# Mutating a nanobody against a bacterial CPCC domain protein

The site on this bacterial cysteine-rich CPCC domain-containing protein posed a mixed chemical problem. Acidic side chains lay beside hydrophobic ones and exposed backbone, so a binder had to cover nonpolar surface without stranding polar groups.

Target sequence: MKEHNCRVCGLDIEDKPWGEDEKCPTYEVCLCCGVEFGNEDYTIESTKEYRKQWIKKGCLWFNSKKKPENWNFEEQMLDIPVEYK

Starting nanobody: QWQLVESGGGLVQAGGSLRLSCTASGRSDGIYRAGWYRQTAGNEREWVAYIRFLGKADYADSVKGRFTISRDNAKNTVYLQMNSLKPEDTAVYYCAAKLVLGVTRGGVRAEDSWGQGTPVTVSS

The two are predicted to dock like this:
């Protein structure tokens, strides 16, 4: 499975955030949740903790200019890779 | 292109307070994460405080309870409020931050940078 989705928030990302083998993170920042790929999303536990804090802060987009007009939080959560749900 | 500019340093008596500011200027689209470091002559830089994108802060044991890091994203500024200052807090204080450069196909690219430093002297 090619992982194109943010482990925290499920955002579909054009370039794979963890590389072709899911072992080489880009260290770029998710446009939606603001996680740094390779940092807070390194383990299942750290991913879930970051998601919890992001939700607590209101699920704000890191780059609000890129937020889709009809963005739906619950629909995007369905795209989180299953291991990280 | 862009730079980090520290301000707010100076001379203060022990027990006093100072507030340091670190502002990203130029073409930066903002501060992703930042910290403060300090250095005395002949020594390596010492980590002081760190603030993450979602606002979680961490502090060195030597400053816990006395220093507070905060951020104002609208001003692209990070602050270090230093209370109950001691002579051993005398140092040049440096801001370091990961600054937003722009949107890519993989998300948002950001890079680390350092300020030039602001001297703080705490007299006994």
């Amino acid at each position: 499975m090619k992982e194109h989705n943010c482990r925290v928030c499920g955002l579909d990302i054009e370039d794979k955030p963890w590389g072709e083998d899911e072992k080489c993170p880009t260290y770029e920042v998710c446009l939606c949740c603001g996680v740094e790929f390779g940092n807070e999303d390194y383990t299942i536990e750290s991913t879930k903790e970051y998601r919890k804090q992001w939700i607590k802060k209101g699920c704000l987009w890191f780059n609000s200019k890129k937020k889709p007009e009809n963005w739906n939080f619950e629909e995007q959560m369905l795209d989180i890779p299953v291991e990280y749900k | 292109q862009w730079q980090l500019v520290e301000s707010g340093g100076g001379l203060v008596q022990a027990g006093g307070s100072l507030r340091l500011s670190c502002t990203a200027s130029g073409r930066s689209d903002g501060i992703y994460r930042a910290g403060w470091y300090r250095q005395t002559a002949g020594n390596e830089r010492e980590w002081v405080a760190y603030i993450r994108f979602l606002g979680k802060a961490d502090y060195a044991d030597s400053v816990k309870g006395r220093f507070t890091i905060s951020r104002d994203n609208a001003k692209n500024t990070v602050y270090l409020q230093m209370n109950s200052l001691k002579p051993e807090d005398t140092a040049v204080y440096y801001c370091a931050a990961k600054l937003v450069l722009g949107v890519t196909r993989g998300g948002v690219r950001a890079e680390d940078s350092w300020g030039q430093g602001t001297p703080v002297t705490v007299s006994s």

Every structure and binding effect described here was computed, not measured. Each mutant was compared with the parent sequence, the best design at that point. Numbering runs sequentially along each chain, and residues belong to the binder unless assigned to the target.

## R52K

In terms of predicted binding, R52K left the binder on par with the parent sequence. In CDR2, arginine had only grazed target E40, whereas lysine formed a salt bridge with it. Small packing gains elsewhere came with the loss of V100's contact with target F62, and the mutation was not kept.

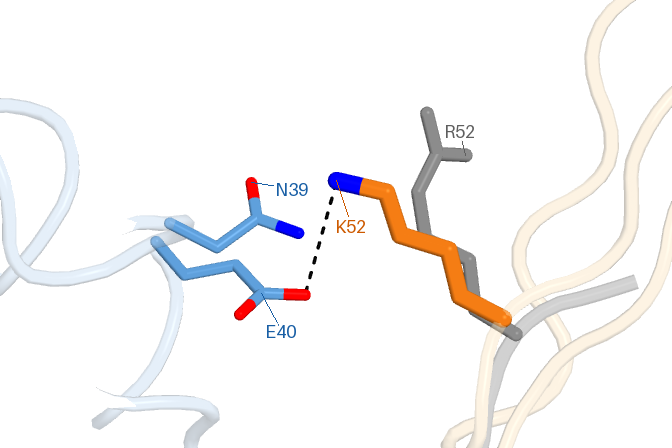
R52K near target N39 and E40, with the old side chain gray, the new one orange and target residues blue. Dashes in these pictures mark polar contacts in a single prediction; the text follows the consensus of the predictions, so the two can differ.

## G107T

Swapped into the parent sequence, G107T severely impaired predicted binding. The backbone of this CDR3 glycine had hydrogen-bonded to target E28, but the mutant could not be placed reliably. Threonine's branched side chain was probably too bulky here, and glycine stayed.

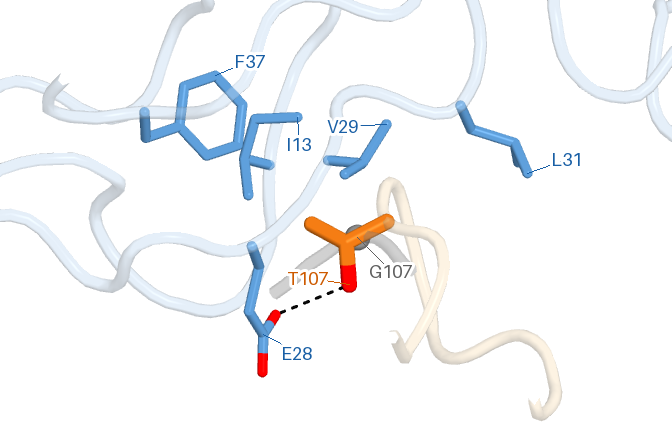
G107T with target I13, E28, V29, L31 and F37.

## V103Y

The V103Y mutant, modelled in complex with the target, was seemingly a stronger binder. In CDR3, valine had rested against target L31 and K66. Tyrosine kept both, reached target F62 and N63, and hydrogen-bonded to the latter. Its longer, polar-tipped side chain apparently suited this mixed surface. R105 also gained a salt bridge to target D12, although T104 let go of target E28. V103Y was carried forward.

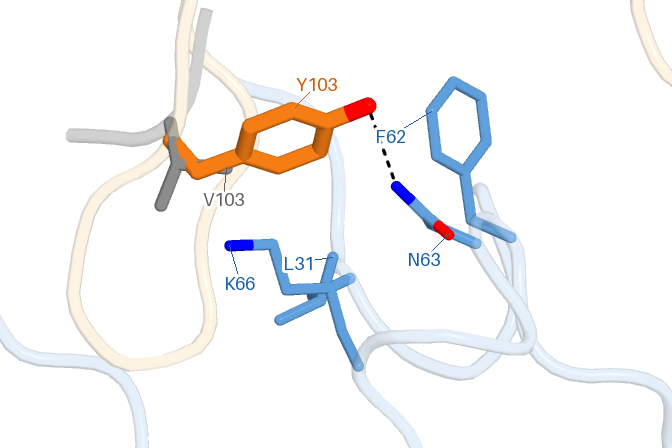
V103Y with target L31, F62, N63 and K66.

## F53Y + G107A

For F53Y + G107A, the interface was predicted to bind about as well as before. In CDR2, tyrosine covered target G34 and F62 just as phenylalanine had, while A107 firmed up a marginal contact with target E28. The parent sequence was retained.

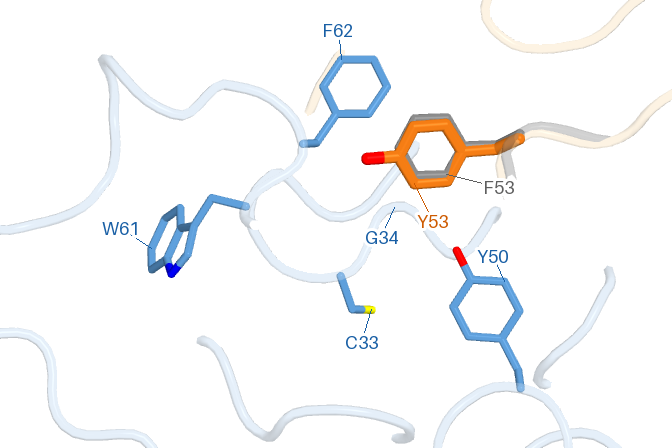
F53Y with target C33, G34, Y50, W61 and F62.

## R33S

R33S made the binder far inferior to the parent sequence in computed binding. The CDR1 arginine had formed a salt bridge with target E36, and the short, neutral serine found no lasting partner. K98 also lost its hydrogen bond to the backbone of target Y27, suggesting that the bridge helped seat neighbouring contacts. Arginine stayed.

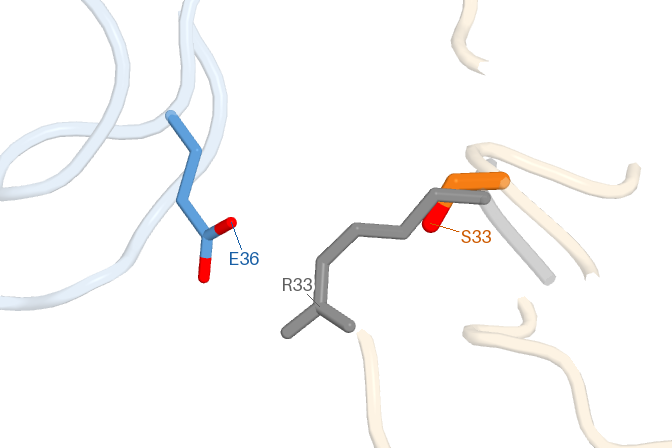
R33S with target E36.

## G106A

Introduced into the parent sequence, G106A sharply weakened predicted binding and was dropped. This CDR3 glycine had shared a backbone hydrogen bond with target L31, and with alanine no dependable complex emerged. The loop may have lacked room for a methyl group, or needed backbone angles that favor glycine.

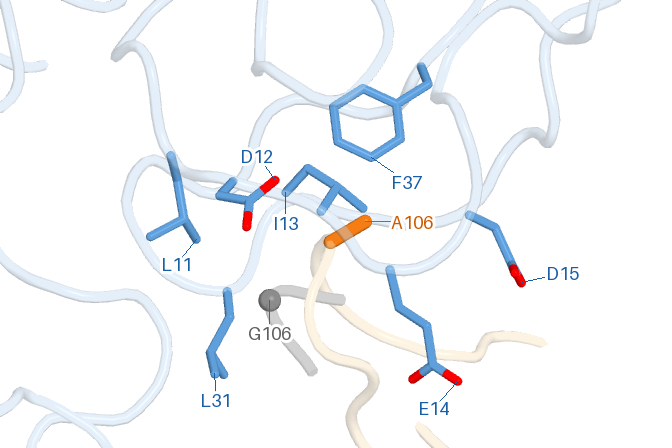
G106A laid onto the parent's pose, with target residues including I13, L31 and F37.

## Y32Q + F53Y

Modelled with the target, Y32Q + F53Y appeared to be a stronger binder. In CDR1, glutamine kept tyrosine's packing against target V29 and F62 and its hydrogen bond to the backbone of target G34, but gave up target E36. Y53 preserved the old ring's contacts, and R52 gained a hydrogen bond to target N39 and a salt bridge to target E40.

A slimmer residue 32 may have let CDR2 settle closer, though neither mutation was tested alone. Both were carried forward.

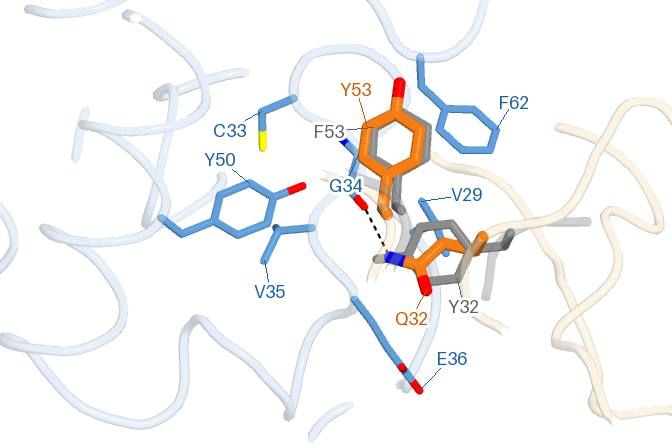
Y32Q + F53Y with target residues including V29, G34, E36 and F62.

## A110L

For A110L, the modelled interface bound much worse. In CDR3, leucine packed against target V29, which alanine had only brushed, but K98 lost both its salt bridge to target E36 and its hydrogen bond to the backbone of target Y27. The added bulk probably displaced this lysine, and the mutation was discarded.

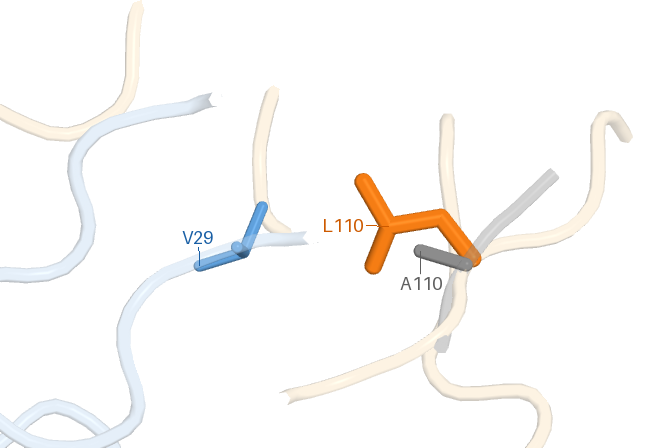
A110L with target V29.

## G107A + A110L

In expected binding, G107A + A110L left the binder inferior to the parent sequence, which was kept. Light contacts became closer packing, A107 against target E28 and L110 against target V29, yet K98 again lost target Y27 and E36. The penalty was smaller than for A110L alone, so G107A may have partly compensated.

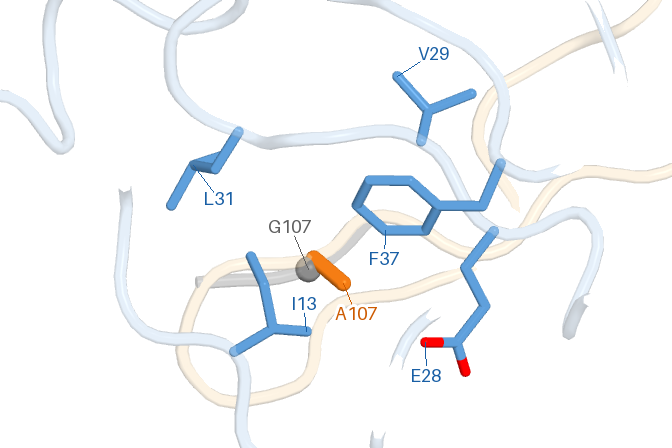
G107A with target I13, E28, V29, L31 and F37.

## L54Y

Placed in the parent sequence, L54Y greatly impaired computed binding. The CDR2 leucine had nestled against the target's helical residues Y50, Q53, W54 and K57. Tyrosine lost target Q53 and added a hydrogen bond to the backbone of target C33. Its flat ring may have fitted poorly, though these contacts hardly explained so large a drop. Leucine stayed.

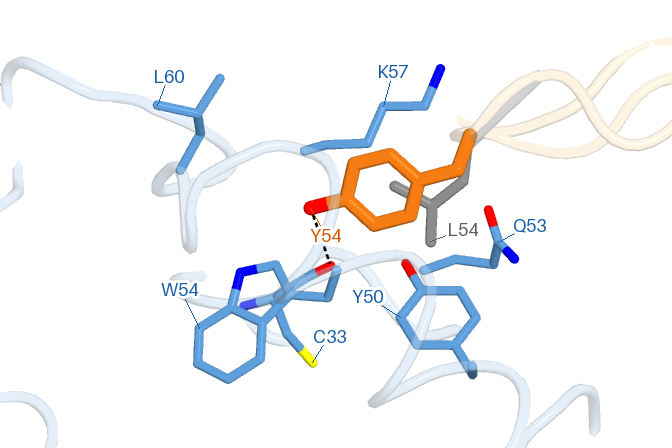
L54Y with target residues including C33, Y50, Q53, W54 and K57.

## G30L + G107A + V108A

The G30L + G107A + V108A mutant was modelled as a stronger binder. In CDR1, L30 reached target F62 and N63, where glycine had made no stable contact. In CDR3, A107 and R109 gained packing against target E28. A108 surrendered valine's side-chain contacts with target V29, L31 and F62 but kept the backbone hydrogen bond to target V29.

Covering target F62 from CDR1 may have offset the trimming of CDR3, but no single mutation could be credited. All three entered the parent sequence.

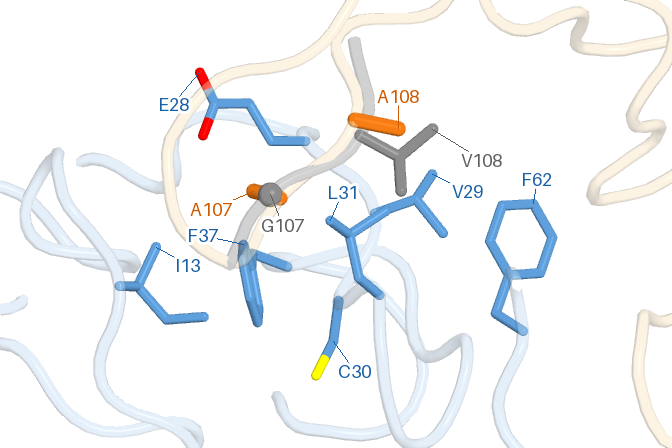
V108A + G107A with target residues including E28, V29, L31 and F62.

## L54V + R105Y + A107G

For L54V + R105Y + A107G, the interface was predicted to bind far worse. V54 no longer reached target K57, and G107 loosened the contact with target E28. In CDR3, Y105 kept the backbone hydrogen bonds with target E14 but lost arginine's salt bridge to target D12. Any of these losses could have contributed, and none of the mutations was kept.

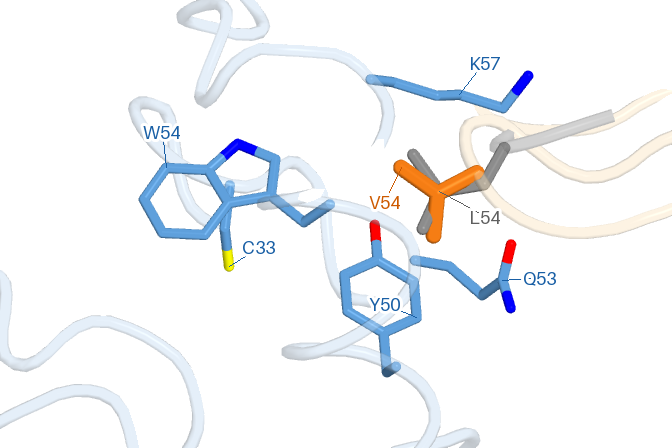
L54V with target C33, Y50, Q53, W54 and K57.

## R33K + Y53V + L54I

In terms of modelled binding, R33K + Y53V + L54I made the binder markedly inferior to the parent sequence. K33 still paired with target E36, and V53 still met target G34 and F62. However, I54 missed target K57, and K98 lost its hydrogen bond to target Y27. Preserving charge and hydrophobic contact was apparently insufficient without the same shapes, and the set was dropped.

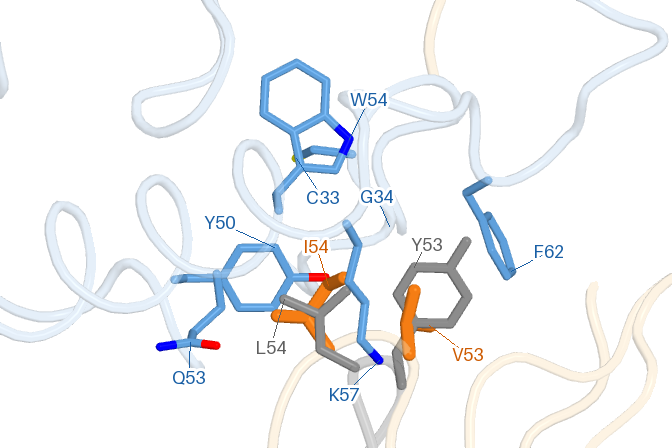
L54I + Y53V with target residues including G34, Y50, W54, K57 and F62.

## A108Y

Swapped into the parent sequence, A108Y strongly reduced predicted binding. Tyrosine kept the backbone bond to target V29, added packing against target L31, F62 and N63, and hydrogen-bonded to the last of these. Y103 meanwhile switched its hydrogen bond from target N63 to target K66. The two rings probably competed for one patch, and alanine stayed.

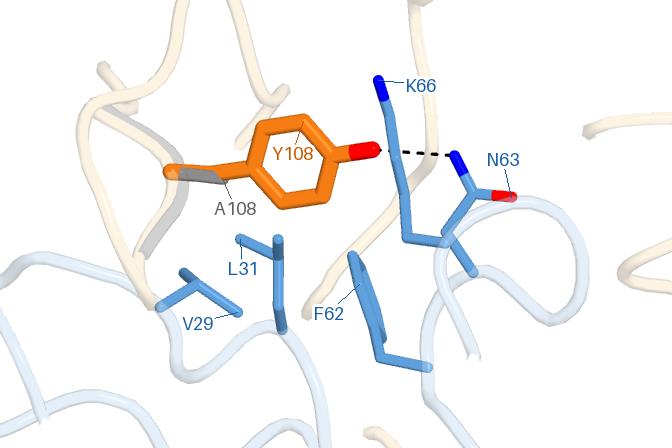
A108Y with target V29, L31, F62, N63 and K66.

## L101V + A110L

The L101V + A110L mutant, modelled on the target, seemed a weaker binder and was set aside. Neither residue at CDR3 position 101 engaged the target consistently. L110 again pressed against target V29 while K98 lost target Y27 and E36, strengthening the inference that leucine here crowded the lysine.

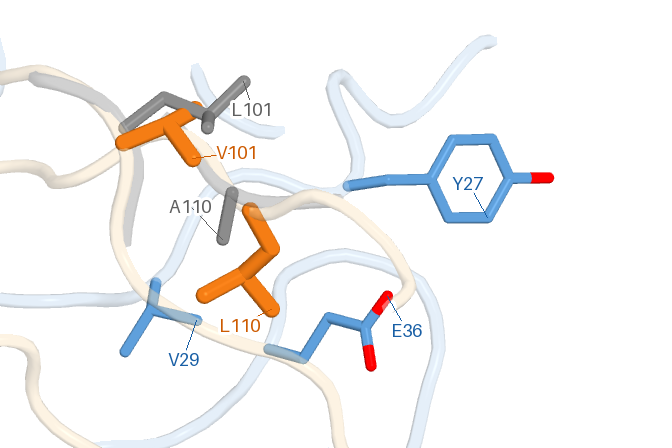
A110L + L101V with target Y27, V29 and E36.

## R105M + R109F

For R105M + R109F, the computed interface bound far worse. In CDR3, R105 had formed a salt bridge with target D12 and hydrogen bonds with target E14, while R109 had bridged to target D15 and E28. Neither replacement held any contact, probably because nonpolar side chains offered little to this acidic surface. Both arginines stayed, their separate contributions unresolved.

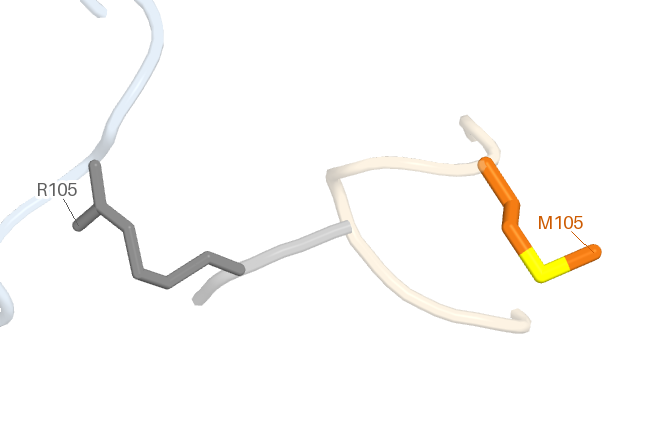
R105M, with the parent laid onto the mutant's pose and no target residue near enough to draw.

## Y53R + R105L + G106K

Y53R + R105L + G106K left the binder far below the parent sequence in predicted binding and was rejected. The original residues had engaged target G34 and F62, D12 and E14, and L31, respectively, but the mutant's placement was too uncertain to interpret. Given the result with G106A, lysine at 106 might alone have been enough.

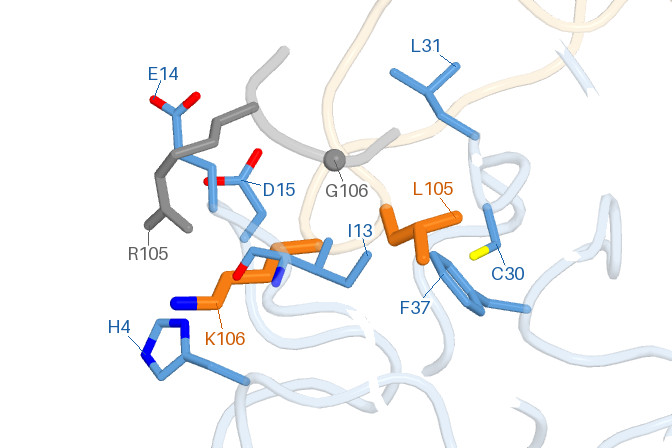
R105L + G106K laid onto the parent's pose, with target residues including I13, E14, D15 and L31.

## L30D + Y53F

Introduced into the parent sequence, L30D + Y53F impaired expected binding and was not kept. D30 lost leucine's packing against target F62 and N63, whereas F53 retained tyrosine's contacts. L54 also slipped from target K57, and Y103 from target K66. A carboxylate beside an aromatic patch seemed the likelier cause, although it was not isolated.

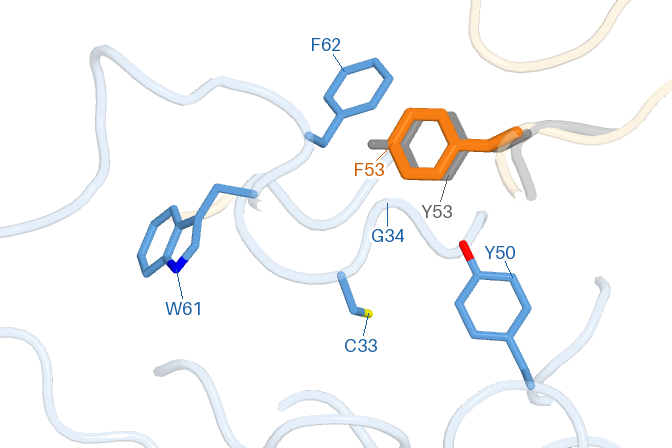
Y53F with target C33, G34, Y50, W61 and F62.

## The final design

The best design combined G30L + Y32Q + F53Y + V103Y + G107A + V108A. It was predicted to bind far better than the starting nanobody, with a confidently modelled interface.

Final sequence: QWQLVESGGGLVQAGGSLRLSCTASGRSDLIQRAGWYRQTAGNEREWVAYIRYLGKADYADSVKGRFTISRDNAKNTVYLQMNSLKPEDTAVYYCAAKLVLGYTRGAARAEDSWGQGTPVTVSS

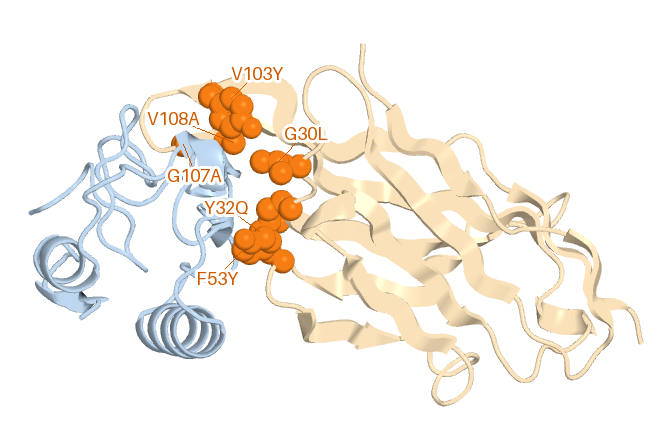
The final complex, with the target pale blue, the binder pale orange and side chains that differ from the start as orange spheres.

## What this target wants from a binder

The predictions favored positive side chains facing the target's acids: R33 and K98 at target E36, R105 at target D12, and R109 at target D15 and E28. Either arginine or lysine served at position 52, near target E40.

Around target L31, F62 and N63, they favored hydrophobic coverage with polar edges. Tyrosine at 103 had the clearest support, while L30, Q32 and Y53 were adopted only in combinations. Against the target helix, leucine at 54 fared best, although valine and isoleucine were tried only alongside other mutations.

In CDR3, the models preferred small residues where backbone met backbone: glycine at 106, glycine or alanine at 107, and alanine or valine at 108. Alanine at 110 appeared to leave room for K98.

The predictions argued against removing the interface's positive charges, enlarging 106, branching 107, or placing tyrosine at 54 or 108. Extra contact was not enough in itself: A110L and A108Y each added packing, but each disturbed a neighbour's polar interactions and lowered predicted binding.